Side-chain replacements in a minibinder for a phosphoribohydrolase

The target was cytokinin riboside 5'-monophosphate phosphoribohydrolase from the Terrabacteria group.

Target sequence: MNITVYLGAHEGNDPAFKEAVVELATWISESGNRLVYGGSDEGLMGVLADTVMATGGEVTGIEAQMFVDRGVEHNGLTELHVVSNITERRTKMIELGDVFIAFPGGTGTLEEVSEVVSKICLNQLTQPCIFYNLNGFYDDMKSLLDRMITAGFSTPERQRGIYFADDLKEIRRIIEERP

Starting binder sequence: SMSPRRQRVLEILKRLARRLVSDDSLSPRRRRAIRRLIKYFLEMLNYPESDTNFLQNMLEQQDERARRRRR

All structures and binding outcomes here were predicted by computer, and none was measured.

The first candidate carried R8L, V9I and F41E and was predicted to bind far more weakly than the starting design, the initial baseline. Binder Arg8 had formed a salt bridge with target Glu23, which leucine only brushed. Binder Phe41 had rested against target Lys18 and Val22, whereas glutamate hardly reached Val22. Binder Ile9 kept valine's contacts, so the lost bridge and ring were the likelier causes.

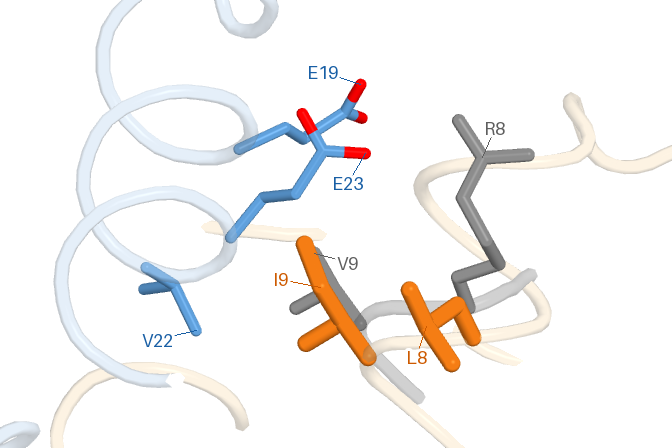
V9I and R8L near target Glu19, Val22 and Glu23, with old side chains in gray, new ones in orange and target residues in blue. Each close-up shows one of several predicted models, with close polar atoms joined by dashes; some don't hold up in repeat predictions, and the text doesn't count them.

With R5S, R6Q and Y40F, predicted binding was much weaker, and the binder could not be placed reliably. In the baseline, its Arg5 and Arg6 had paired with target Glu23 and Glu19, and its Tyr40 had hydrogen-bonded to target Glu11. The replacements removed both charges and the hydroxyl together, so none could be singled out.

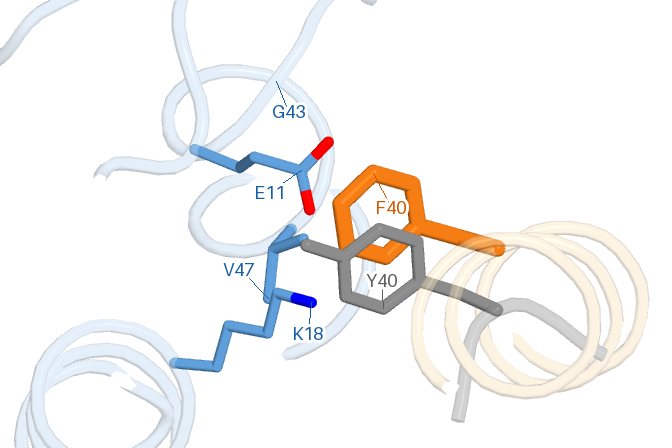
Y40F with target Glu11, Lys18, Gly43 and Val47.

R6E alone was also predicted to bind far more weakly, again without a dependable placement. It put a negative charge where binder Arg6 had formed a salt bridge with target Glu19, so repulsion between the acids was a plausible cause.

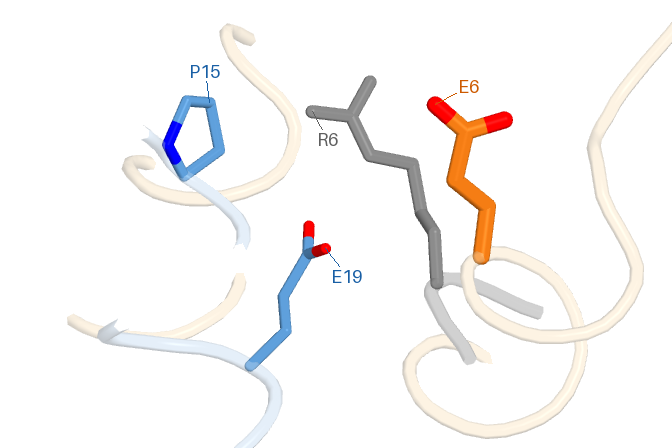
R6E laid onto the earlier design's pose, with target Pro15 and Glu19.

The candidate with M44R was predicted to bind more tightly and became the baseline. Methionine, on the binder's second helix, had lain against target Pro15 and Lys18. Arginine kept the Lys18 contact and reached target Glu11 to form a salt bridge, which probably explained the gain. Nearby, binder Phe41 picked up target Val47 and binder Leu45 met target Lys18, although binder Tyr47 lost its hydrogen bond to target Glu19.

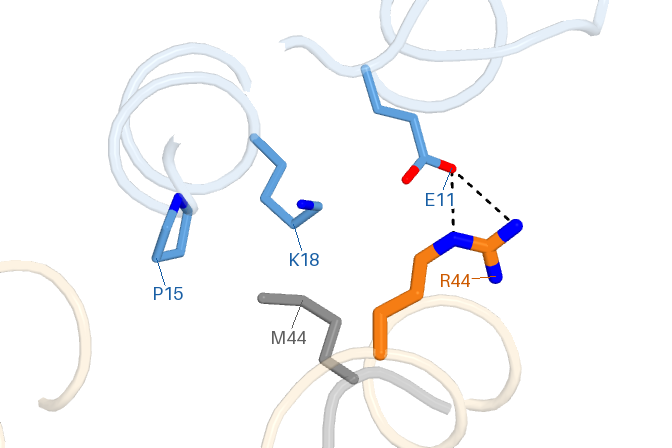
M44R with target Glu11, Pro15 and Lys18.

Adding R6A, Y40F and L45S tightened predicted binding further, and all three were carried into a new baseline. Binder Phe40 gave up tyrosine's hydrogen bond but stayed against target Glu11, Lys18 and Val47. Binder Ala6 and Ser45 only grazed target Glu19 and Lys18, respectively, while binder Arg36 gained a hydrogen bond to the backbone of target Asp41. These mostly reduced contacts did not readily explain the gain, and no replacement could take the credit. Still, the Arg6 salt bridge was dispensable here, suggesting that R6E had suffered from its added negative charge.

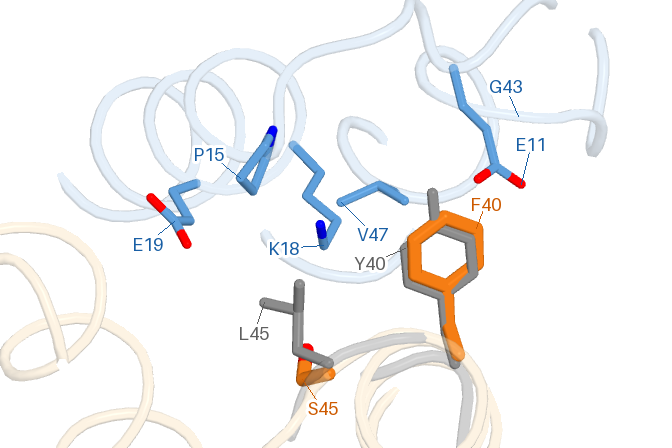
Y40F and L45S with target Glu11, Pro15, Lys18, Glu19, Gly43 and Val47.

E11A, E60D and R65Q together left predicted binding about the same, and the baseline stood. These binder positions, one on the first helix and two on the third, had no lasting contact with the target before or after.

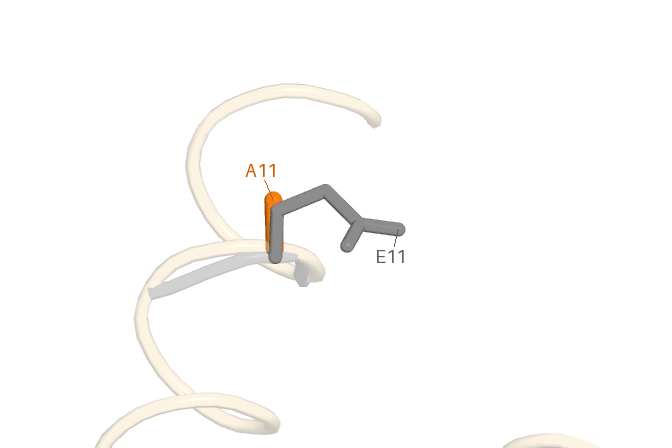
E11A in the binder, with no target residue close enough to be drawn.

The candidate with I12L was predicted to bind about as tightly as the baseline and was not kept. Isoleucine, on the binder's first helix, had sat against target Thr26. Leucine, equally large but differently branched, lightly touched target Val22, Thr26, Thr51 and Thr55, and binder Leu16 lost its contact with Thr55. Either hydrophobic shape apparently served.

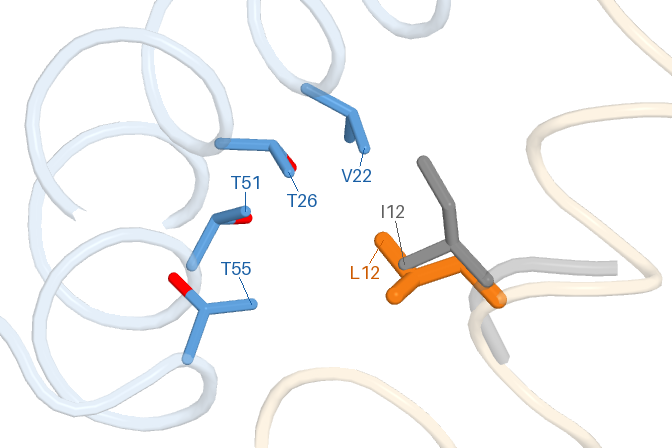
I12L with target Val22, Thr26, Thr51 and Thr55.

Combining I12L with R30Q and N53R also made little difference to predicted binding. Binder Arg30 had hydrogen-bonded to the backbone of target Ala54 and leaned on Ala54 and Gly56, whereas glutamine only skimmed that patch. Binder Leu12 behaved as before, and position 53 made no regular contact. The Arg30 hydrogen bond therefore seemed to contribute little.

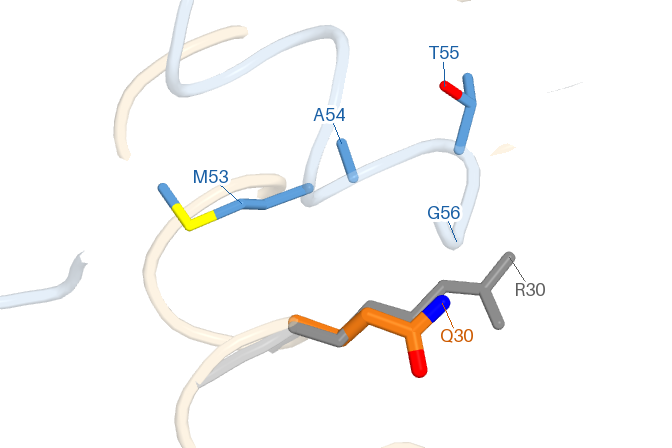
R30Q with target Met53, Ala54, Thr55 and Gly56.

A candidate bearing R29H, R30L and F41M was predicted to bind more weakly. Binder Arg29 had stretched along target Met53, Gly76, Leu77 and Thr78, hydrogen-bonding to the backbone of Gly76 and Leu77. The shorter histidine retained only a contact with Gly76. Binder Leu30 touched target Met53 instead of Ala54 and Gly56, Met41 lacked the ring's contact with target Val47, and binder Ala33 and Arg36 lost packing too. New backbone hydrogen bonds to target Lys18 evidently did not compensate, though the cost could not be divided among the replacements.

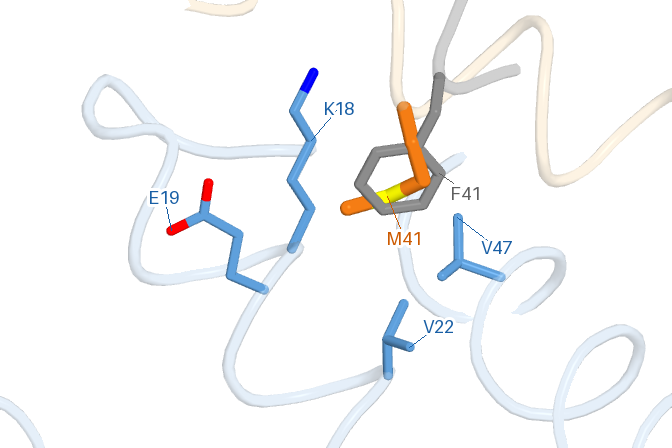
F41M with target Lys18, Glu19, Val22 and Val47.

R30Y, R36E and S45D gave far weaker predicted binding, and the binder shifted on the target. Its Arg36 had formed a salt bridge with target Asp50 and a hydrogen bond to the Asp41 backbone, but glutamate held on to nothing. Binder Asp45 brought a like charge near target Glu19, while Tyr30 settled against target Asp50 and Met53 and hydrogen-bonded to the Gly76 backbone. Introducing acids opposite an acidic surface was a likely cause, although tyrosine's bulk may have contributed.

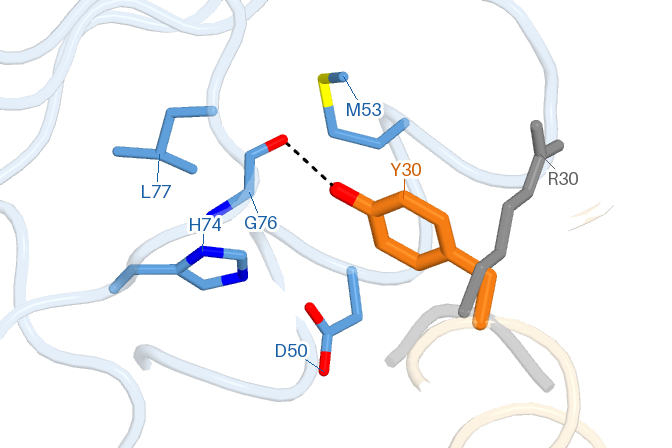
R30Y with target Asp50, Met53, His74, Gly76 and Leu77, the old binder laid onto the new pose.

On its own, F41Y was predicted to weaken binding. The binder's ring still lay against target Lys18, Val22 and Val47, and its new hydroxyl hydrogen-bonded to the Lys18 backbone, so the contacts alone did not explain the decline. Possibly that bond failed to repay the cost of taking a hydroxyl out of water and into a largely nonpolar site.

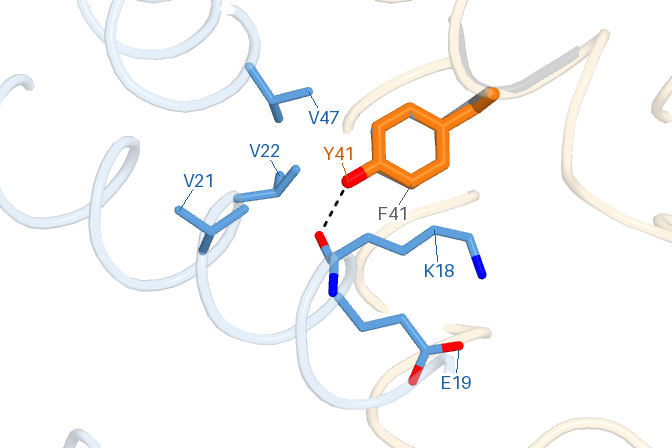
F41Y with target Lys18, Glu19, Val21, Val22 and Val47.

Predicted binding was essentially unchanged by R15S, which was not adopted. Binder Arg15 had formed a salt bridge with target Glu30, and serine made no persistent contact. Salt bridges open to water often add little, which may have been the case here.

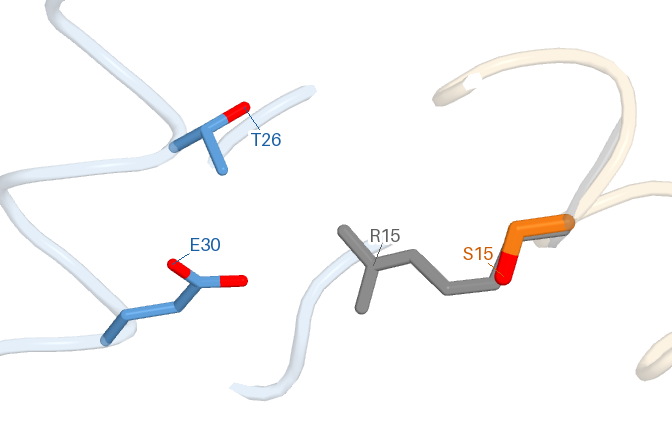
R15S with target Thr26 and Glu30.

The candidate combining R8A, L37M and F41Y was predicted to bind more weakly. Binder Ala8 lost the salt bridge to target Glu23, while Met37 kept leucine's contact with target Thr51 and added Val22. Binder Tyr41 again bonded to the backbone of target Lys18. Since F41Y alone had been unfavorable, the effects of the other two remained uncertain.

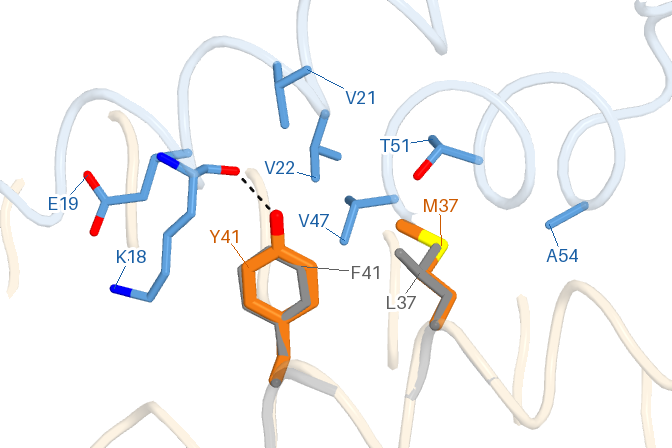
F41Y and L37M with target Lys18, Glu19, Val21, Val22, Val47, Thr51 and Ala54.

For Q61I, predicted binding stayed roughly level with the baseline. Neither glutamine nor isoleucine at this spot on the binder's third helix engaged the target, so the added hydrophobic surface presumably had no partner.

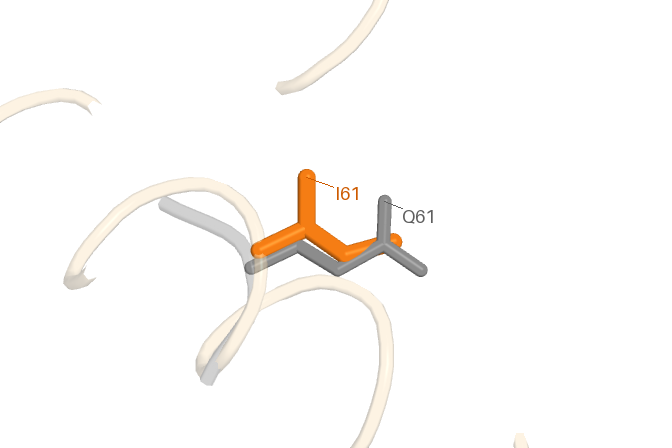
Q61I, with no target residue close enough to be drawn.

V9Y, L16Y and A33F produced a candidate predicted to bind far more weakly, with no trustworthy bound arrangement. Binder Val9 had fitted against target Glu19 and Val22, Leu16 against target Ala54 and Thr55, and Ala33 against target Asp50, Met53 and Ala54. Large rings at these close-fitting positions may have held the helices away from the target, though none was tried alone.

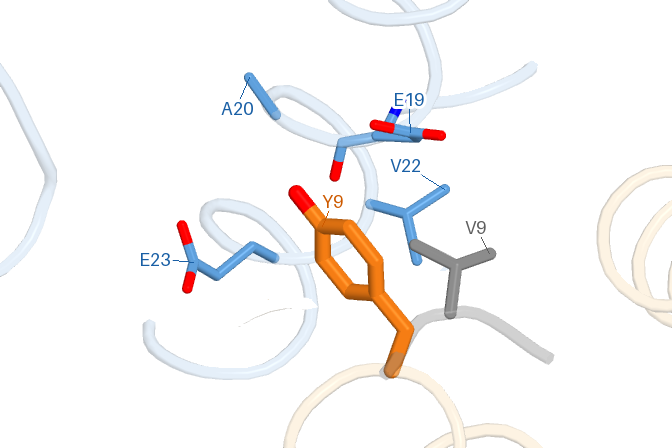
V9Y with target Glu19, Ala20, Val22 and Glu23.

With R5A, the binder was predicted to hold about as tightly as before, and the baseline was retained. Alanine still touched target Glu19 but lost arginine's contact with target Ala20 and its salt bridge to Glu23. Binder Arg8 gained packing against Glu23, perhaps covering the loss. The much weaker prediction for R5S, R6Q and Y40F thus remained unexplained, since each of those positions tolerated a replacement in later backgrounds.

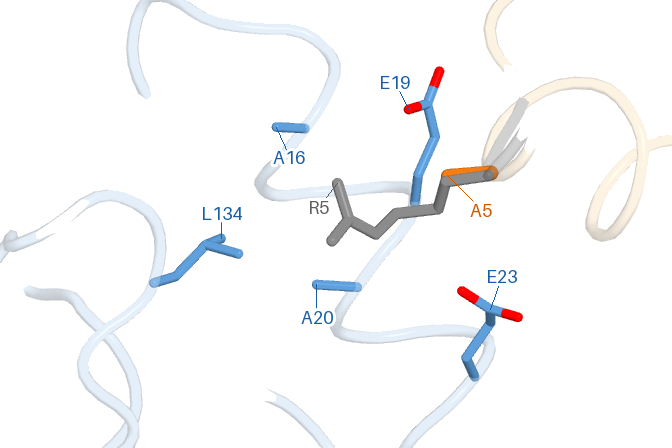
R5A with target Ala16, Glu19, Ala20, Glu23 and Leu134.

I12L, L16Y and F41Q together led to weaker predicted binding. Binder Leu12 again made only light contacts, Tyr16 kept target Thr55 but lost Ala54, and Gln41 made a backbone hydrogen bond to target Lys18 but lost Val47. Binder Arg29 also lost its bond to target Leu77, and Arg44 its packing against target Glu11. As I12L alone had been neutral, the other two replacements were the likelier causes.

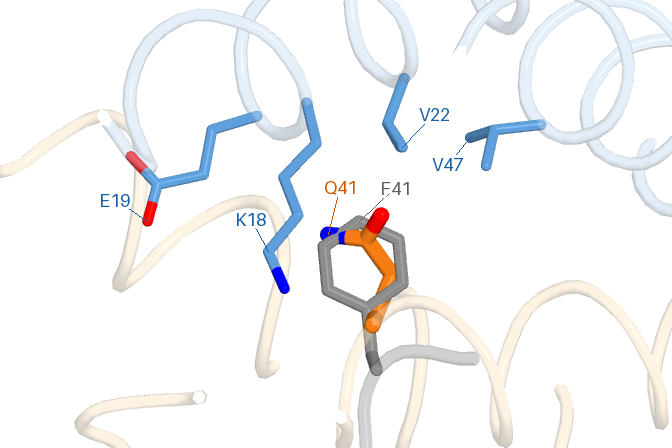
F41Q with target Lys18, Glu19, Val22 and Val47.

The best design overall carried M44R together with R6A, Y40F and L45S. It was predicted to bind far more tightly than the starting design, through a confidently modelled interface.

Final binder sequence: SMSPRAQRVLEILKRLARRLVSDDSLSPRRRRAIRRLIKFFLERSNYPESDTNFLQNMLEQQDERARRRRR

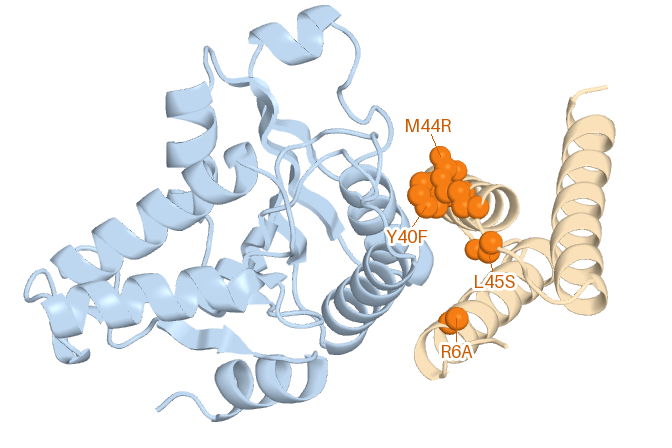
The final complex, with the target in pale blue, the binder in pale orange and side chains that differ from the start as orange spheres.

Against this target, the predictions favored a nonpolar center bordered by well-placed positive charges. The clearest preferences were arginine at binder position 44, pairing with target Glu11, and phenylalanine at 41, against target Lys18, Val22 and Val47. Every candidate that replaced Phe41 was predicted to bind more weakly. Binder Phe40 lay alongside it without needing a hydroxyl, and compact nonpolar side chains at 9, 12, 16, 33, 34 and 37 covered the target's helices around Val22, Thr26, Thr51 and Ala54.

On evidence from combined replacements only, the predictions also favored keeping binder Arg29 against the backbone of target Gly76 and Leu77, Arg36 beside target Asp50, and perhaps Arg8 beside target Glu23. The binder's arginines at 5, 6, 15 and 30 appeared individually dispensable, and the replacements tried on its third helix had little effect. The predictions argued against acids facing the target's acids, most clearly at binder position 6 and probably at 36 and 45, against polar groups at 41, and against crowding positions 9, 16 and 33 with large rings.